Q: The starting design is an 84-residue minibinder, and its target is a PqqD family protein from Neoroseomonas.

Target: MTVSISVFCPTDCFRLEPGVRLRPVPELGHCLAYTPARPALHRLNPSAWLLAELADGRPLAAIAADFGEAMAEIGGEAKLSDVEAALVGLIELGIVGKLATPATEGSQNA

Starting design: SVKSLELEVDGQLYRFVLDGDNLSVYPVEDGKPEYDYEEFKRRILEEGKMTVNDTDNGQPVELSAIETDAALDLIDEAIEDLQQ

Predicted complex (target, then binder):
């Protein structure tokens, strides 16, 4: 059975939700985030921080490529499924949003 | 006009209300009195215990002093956005 490797399309784009603010704490390798629509503060670990920074409207393919490059620089690795799972988590917290896609418009008018 | 934002800190929801130059903090809970924003910051800094959600395990985490300063700066910035 195929698991979540195809949760998003490679062309799906992601950005910070409106009004989300980030404040890095580079001394500790953390970043704080404020999510006004789900009002809370979050502490982002280095991986979540990097993903939030990469979420500037670019597609998943570019996010995964840049994230993988950063992980390789520190001797790590990242599977696409890891990036997708992390993005799902950031979306659930209200930090990142997936930009609308026009491909499914017809099925929601019924 | 009056502008506001909400923020959860230490499991308590607060409403920050900007009315002209006056910035008040209301714990969004029945029976709790308002106090000003400087008192809110003083309590956080003096107690040294600000708890936020940690994305590593989805559990609350107590911030260090450096992280607490950064969190208060974030709140200041969010409040500055209300002034626009």
């Amino acid at each position: 059975m195929t698991v979540s490797i195809s949760v998003f399309c490679p062309t799906d784009c992601f950005r910070l939700e409106p009004g989300v603010r980030l404040r890095p704490v580079p001394e500790l390798g953390h970043c704080l985030a404020y999510t006004p629509a789900r009002p809370a503060l979050h502490r982002l670990n280095p991986s979540a921080w990097l993903l939030a920074e990469l979420a500037d409207g670019r597609p998943l393919a570019a996010i995964a490529a840049d994230f993988g490059e950063a992980m390789a620089e520190i001797g790590g690795e990242a599977k696409l499924s890891d990036v997708e799972a992390a993005l799902v988590g950031l979306i659930e917290l209200g930090i990142v949003g997936k930009l609308a896609t026009p491909a499914t418009e017809g099925s929601q008018n019924a | 006009s009056v502008k506001s934002l909400e923020l959860e800190v230490d499991g308590q929801l607060y409403r920050f209300v900007l009315d002209g130059d006056n910035l008040s903090v209301y714990p969004v809970e029945d029976g709790k009195p308002e106090y000003d924003y400087e008192e809110f910051k003083r309590r956080i800094l003096e107690e040294g215990k600000m708890t936020v959600n940690d994305t590593d395990n989805g559990q609350p985490v107590e911030l260090s002093a450096i992280e607490t300063d950064a969190a208060l700066d974030l709140i200041d910035e969010a409040i500055e956005d209300l002034q626009q």

How does the binder sit?

A: The structures and binding changes described here are a computer model's predictions, not experimental observations. Binder strand 4 and the following loop pair with a target strand, through backbone hydrogen bonds to target L41 and R43. Binder strand 1 lies along target Y34, P39, A40 and L41. Binder helix 2 covers hydrophobic residues such as target V25 and L32, while its acidic side chains meet target R21, R23 and R43. Each step alters the template, meaning the best design so far, and every swap is in the binder.

Q: What does D54Q, in strand 4, do?

A: Predicted affinity is about the same, so the template stays. The aspartate's salt bridge to target R43 becomes a hydrogen bond from glutamine. Binder N53 loses hydrogen bonds to target L41 and H42, while binder V52 and T55 gain packing, which may compensate.

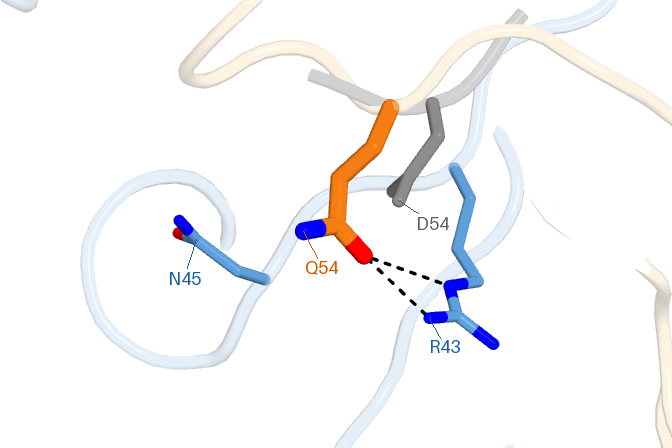
D54Q beside target R43 and N45, with the old side chain gray, the new one orange and target residues blue. The close-ups each come from a single predicted structure, whose polar contacts are dashed; only those that persist from model to model count as bonds in the text.

Q: How about L7E, V52I and L63K together?

A: That variant is predicted to bind far worse and is dropped. In the template, binder L7 in strand 1 and V52 in strand 4 both rest on target L41, and loop residue L63 on target L32. The variant cannot be placed reliably. Putting charges on this greasy surface is a plausible cause, though no swap is isolated.

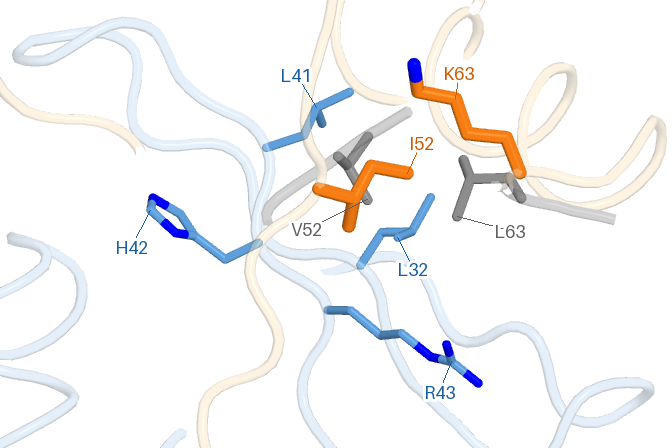
V52I and L63K with target L32, L41, H42 and R43.

Q: What happens with A70M, L74A and A78T in helix 2?

A: Predicted affinity decreases, and none is kept. Binder M70 settles against target R23 and V25, and T78 adds a hydrogen bond to target R21. However, A74 cannot reach target L32, A33, Y34 and L41 as the leucine did, and binder N53 loses its hold on target L41 and H42. The losses seem to outweigh the gains.

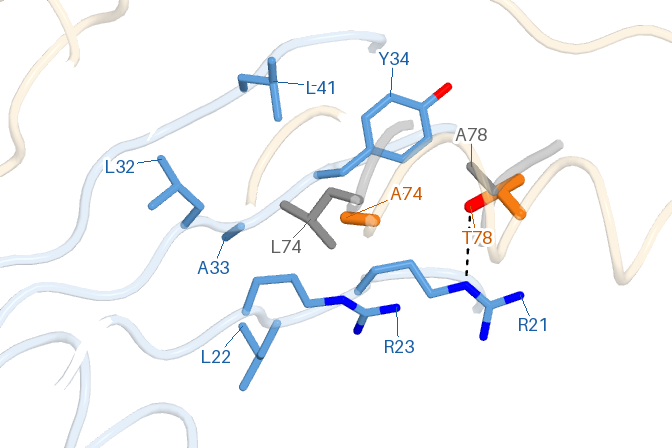
L74A and A78T with target R21, R23, L32, Y34 and L41.

Q: And E67I with E77D, in the same helix?

A: This is expected to be a far weaker binder, so the template stands. Binder E67 had a hydrogen bond to target H30 and a salt bridge to target R43; isoleucine makes neither and touches only target L28. Binder D77 retains the bridge to target R23. Position 67 looks the likelier culprit, giving up polar bonds with no new packing in return.

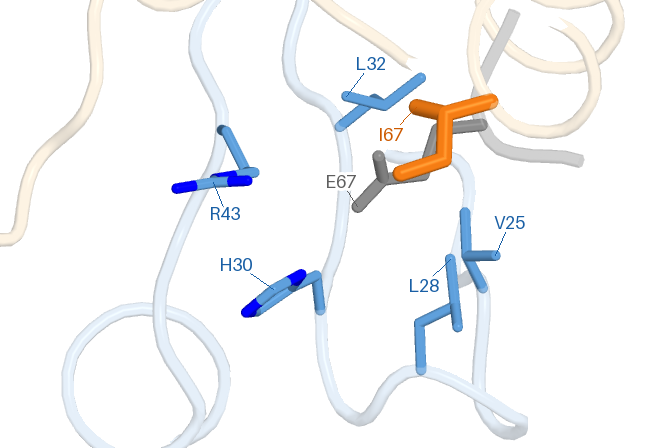
E67I among target V25, L28, H30, L32 and R43.

Q: What of N53W and D54W in strand 4, with L63Q?

A: They underperform badly in silico and are discarded. Binder N53 had hydrogen-bonded to target H42, D54 had paired with target R43, and L63 had leaned on target L32. No trustworthy pose emerges for the variant. Adjacent tryptophans may be too bulky for the strand pairing, but the swaps cannot be judged separately.

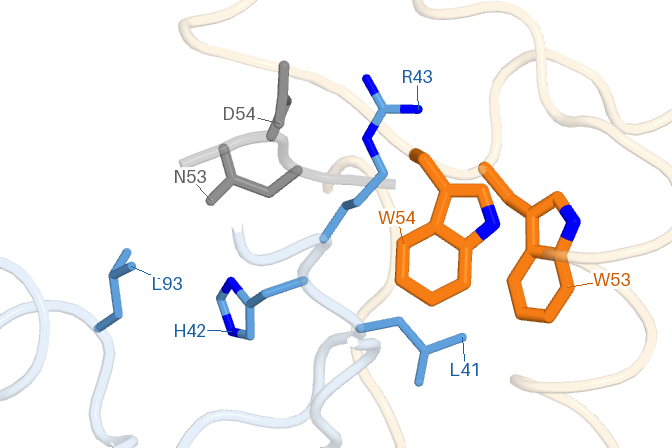
N53W and D54W laid onto the template's pose, with target L41, H42, R43 and L93.

Q: What does A78L do in helix 2?

A: It is predicted to bind better and becomes the template. Alanine touched only target Y34, whereas leucine also reaches target R21. The longer hydrophobic side chain probably fills space between the tyrosine ring and the arginine's carbon stem. Binder L74 gives up its contact with target A33 along the way.

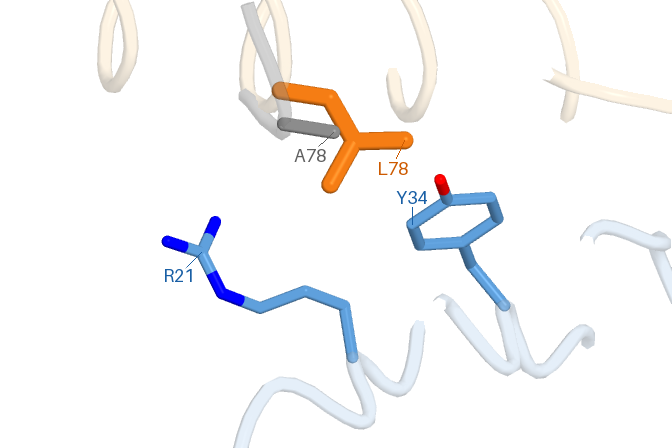
A78L beside target R21 and Y34.

Q: How does the step with D56E, G58N and E67M fare?

A: Predicted affinity increases, and all three are carried forward. In helix 2, M67 trades glutamate's polar bonds for packing across target V25, L28, H30, L32 and R43, and binder I66 now meets target L28. Long, flexible methionine may fit this patch where short, branched isoleucine did not. Binder loop residue 56 loses its hydrogen bond to target N45, and N58 in strand 5 only grazes target L93. That suggests M67 as the source of the gain, without proving it.

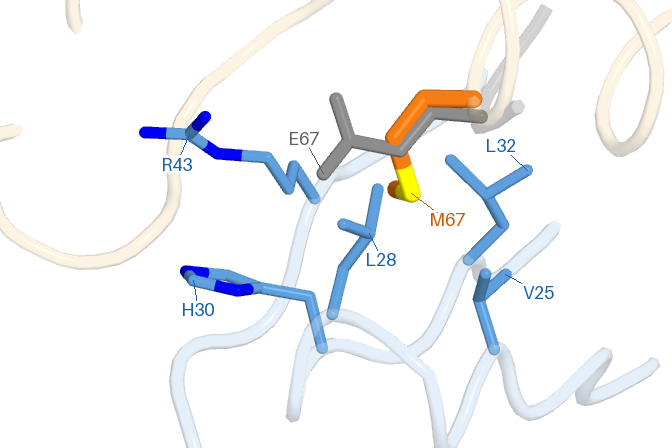
E67M among target V25, L28, H30, L32 and R43.

Q: What about L7I in strand 1 and T55A in the loop after strand 4?

A: The pair outperforms the template in silico and is adopted. Binder I7 covers target Y34, A40 and L41, as leucine did. Binder A55 keeps the backbone pairing with target R43 and the contact with target L44, but sheds threonine's other contacts. Elsewhere, binder E56 gains a hydrogen bond to target N45 and I75 reaches target L41. The benefit may come from such resettling, and neither swap can be credited alone.

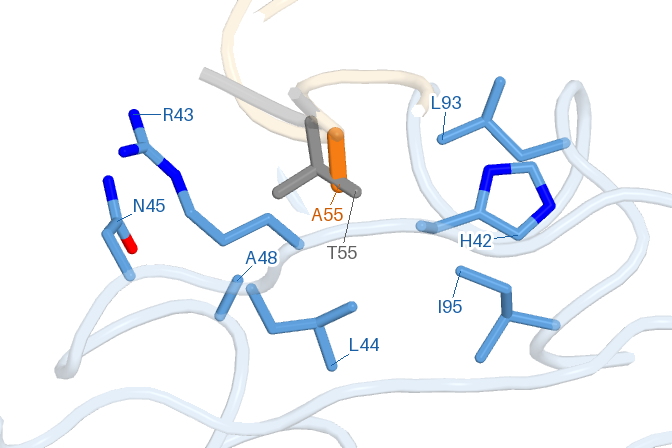
T55A with target H42, R43, L44, N45 and L93.

Q: And E6G, D54W and A71S?

A: Predicted affinity decreases sharply, so they are left behind. Binder E6 had lain against target Y34 and P39, D54 had bridged to target R43, and A71 in helix 2 had brushed target L32 and L41. The variant's placement is too uncertain to read. Glycine may loosen strand 1, and tryptophan cannot replace a salt bridge.

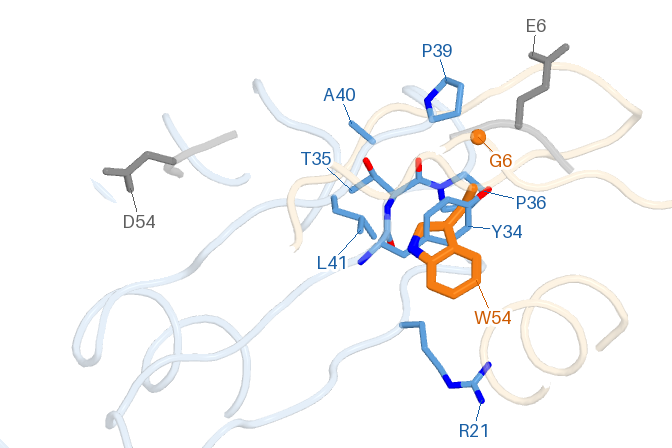
E6G and D54W laid onto the template's pose, with target Y34, P39, A40 and L41.

Q: What does L74F do by itself?

A: Predicted binding is essentially unchanged, and leucine stays. In this template, L74 in helix 2 touches target R21 and R23. Phenylalanine extends to target L22, L32, A33, Y34 and L41, but binder E77 loses its bridge to target R21 and E8 its contact with target A40. The wider packing may simply be offset.

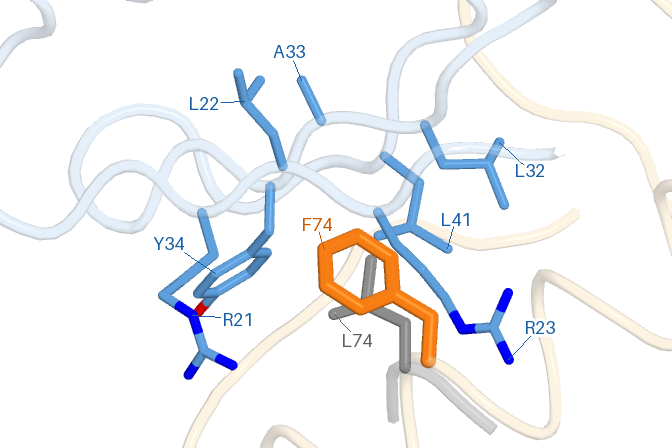
L74F with target R21, R23, L32, Y34 and L41.

Q: What if D73E accompanies L74F?

A: The result is level with the template in silico, and neither is kept. Binder E73 preserves aspartate's salt bridge to target R23, though not its packing there, while F74 brings the same trade as before. Either acid appears to serve at 73.

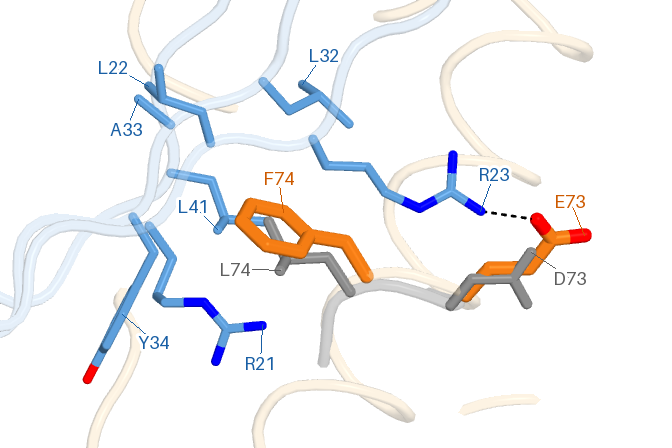
L74F and D73E with target R21, R23, L32 and Y34.

Q: How about E8A, L23M and I44T?

A: This is expected to be a weaker binder and is set aside. In strand 1, A8 keeps glutamate's backbone bond to target P39 and its contact with target A40. Binder positions 23, in strand 3, and 44, in helix 1, make no lasting target contact before or after. The contacts do not explain the decline; an effect on the binder's own fold is possible.

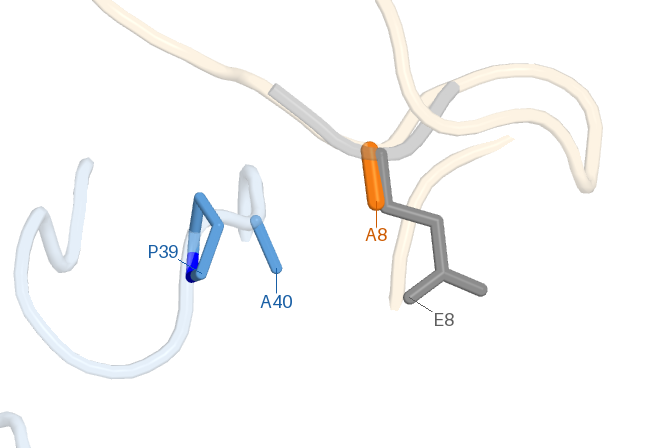
E8A beside target P39 and A40.

Q: And E8A with D21G and P27S?

A: Predicted affinity holds about steady, leaving the template in place. Binder A8 again preserves its contacts, while binder positions 21, in a loop, and 27, in strand 3, stay out of the interface. Since E8A is tolerated here, the previous decline more likely came from L23M, I44T or both.

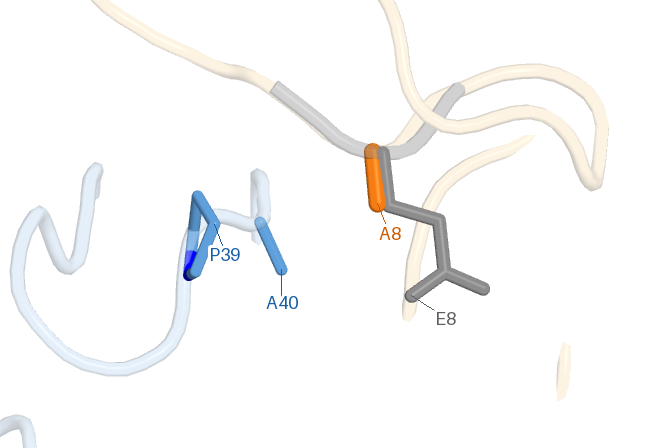
E8A with target P39 and A40.

Q: What comes of D73E, L74F and D81E, all in helix 2?

A: The variant is predicted to bind about as well, and is not adopted. Binder E73 and E81 bridge to target R23 and R21 respectively, as the aspartates did. Binder F74 again spreads widely while E77 lets go of target R21. At 73 and 81, the length of the acid seems to matter little, perhaps because arginine is flexible.

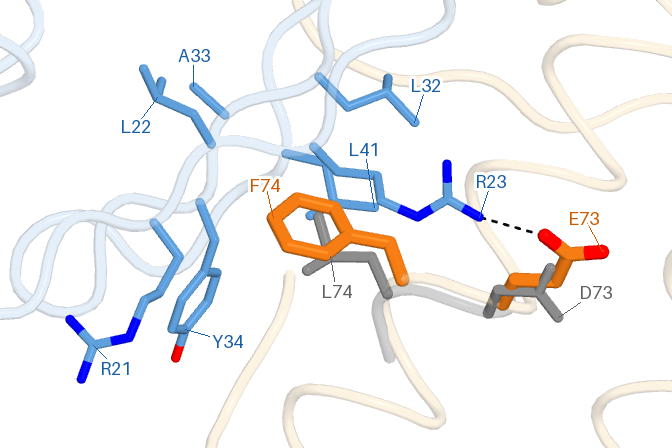
L74F and D73E near target R21, R23, Y34 and L41.

Q: What about L5Y in strand 1 with A71T in helix 2?

A: That design is expected to be a much weaker binder and is dropped. Binder L5 had only skimmed target Y34, and A71 target L32 and L41. With no dependable pose for the variant, contacts offer no explanation. These positions may have little room for larger, more polar side chains.

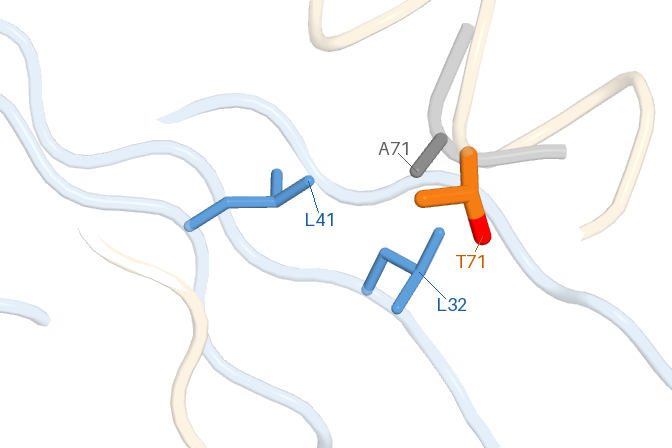
A71T beside target L32 and L41.

Q: How do E8A and E77D fare together?

A: They roughly match the template in silico, so it stays. Binder A8 behaves as before, and the shorter D77 keeps the bridge to target R23 but loses the one to target R21. This tolerance supports E67I as the problem in its earlier pairing with E77D, although the template has since changed.

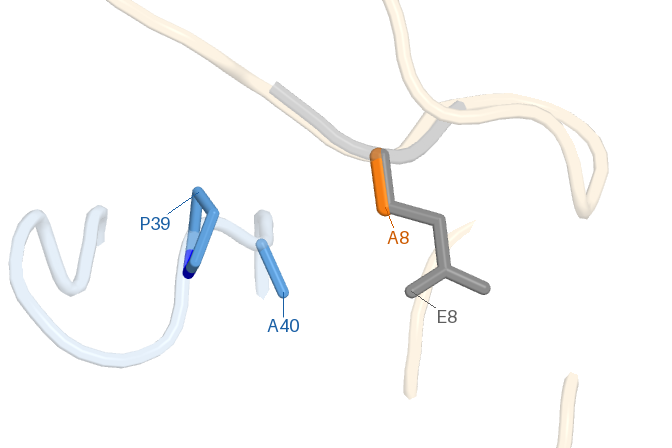
E8A next to target P39 and A40.

Q: What does L5Q do alone?

A: It is predicted to bind far worse, and leucine is retained. Glutamine turns a glancing contact with target Y34 into a hydrogen bond, yet binder I7 comes away from target Y34, A40 and L41. Leucine may help hold strand 1 in position for that packing, which would also fit the step containing L5Y.

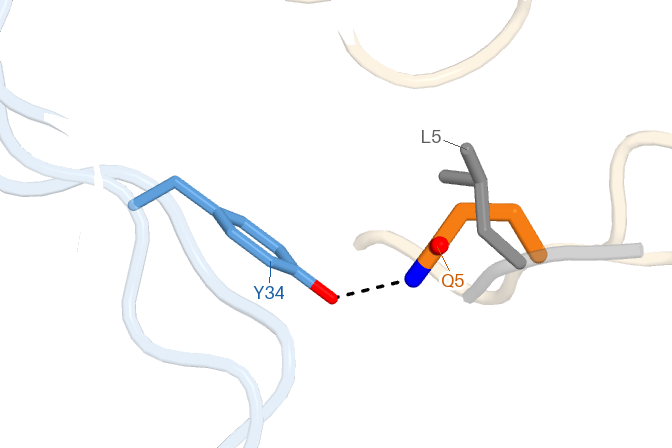
L5Q beside target Y34.

Q: And L5Y, L13R and D54A?

A: Predicted affinity decreases steeply, and the template is unchanged. Binder L13, in strand 2, had rested on target P39, and D54 had paired with target R43. The variant finds no convincing placement. Altering L5, adding charge at a hydrophobic contact and removing a salt bridge could each contribute.

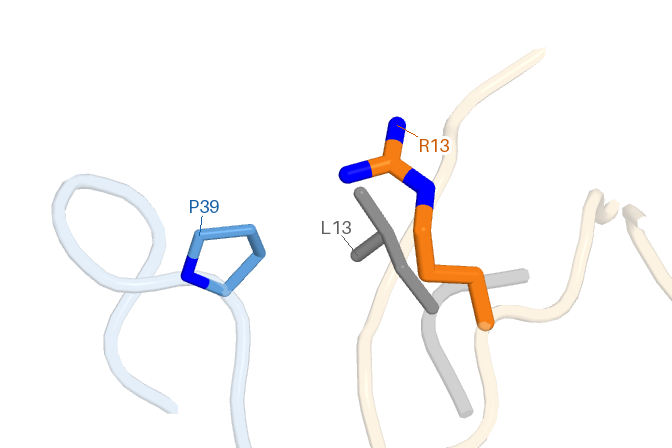
L13R laid onto the template's pose, beside target P39.

Q: What happens with M50K, in a loop, and V52Y, in strand 4?

A: They underperform by a wide margin in silico and are not kept. Binder V52 had sat against target L41, with M50 at its fringe; neither replacement holds a target contact. Strand 1 shifts too: binder E6 and I7 lose target Y34, and E8 gains a backbone bond to target L41. A charge and a bulky ring probably fit poorly around that leucine.

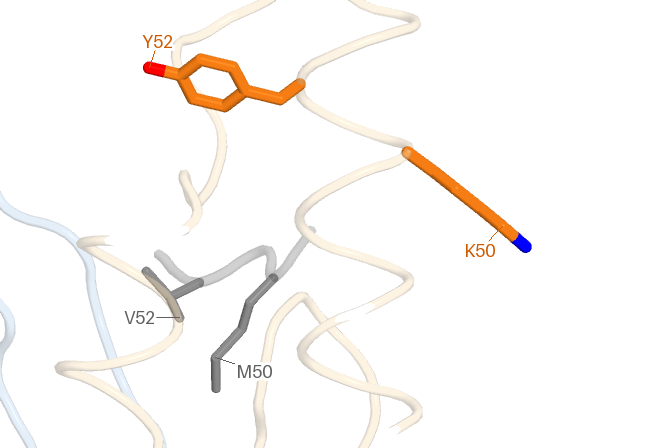
V52Y and M50K, with the old binder laid onto the new pose and no target residue near enough to draw.

Q: Which design is best overall?

A: The template carrying L7I, T55A, D56E, G58N, E67M and A78L. It is predicted to bind far better than the start, and its interface is modelled with confidence.

Final design: SVKSLEIEVDGQLYRFVLDGDNLSVYPVEDGKPEYDYEEFKRRILEEGKMTVNDAENNQPVELSAIMTDAALDLIDELIEDLQQ

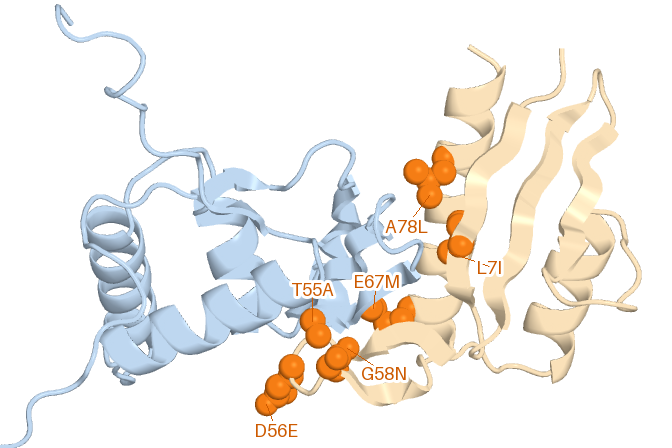
The whole final complex, with the target pale blue, the binder pale orange and side chains that differ from the start as orange spheres.

Q: What does this target want from a binder?

A: The predictions favor backbone pairing flanked by hydrophobic packing. Binder N53 and A55 pair with the target strand at L41 and R43, while binder E6 and E8 hydrogen-bond to target Y34 and P39. Alanine suffices at binder positions 8 and 55, where the backbone makes the bond. Around target Y34 and L41, aliphatic side chains are favored: binder L5, I7, V52, I75 and L78. Of the adopted swaps, only A78L shows its benefit in isolation. Methionine at binder position 67 appears to suit the patch around target V25, L28 and L32, and position 74 accepts leucine or phenylalanine.

The favored designs also keep acids at binder positions 54, 73, 77 and 81, facing the target's arginines. Either acid is tolerated at the helical positions, as is glutamine at 54.

The predictions argue against glutamine at binder position 5 and, from combined swaps only, against charges at 7, 13, 50 or 63, large aromatics at 5 or 52 to 54, isoleucine at 67 and alanine at 74. An added contact seems to help little when it displaces the packing already there.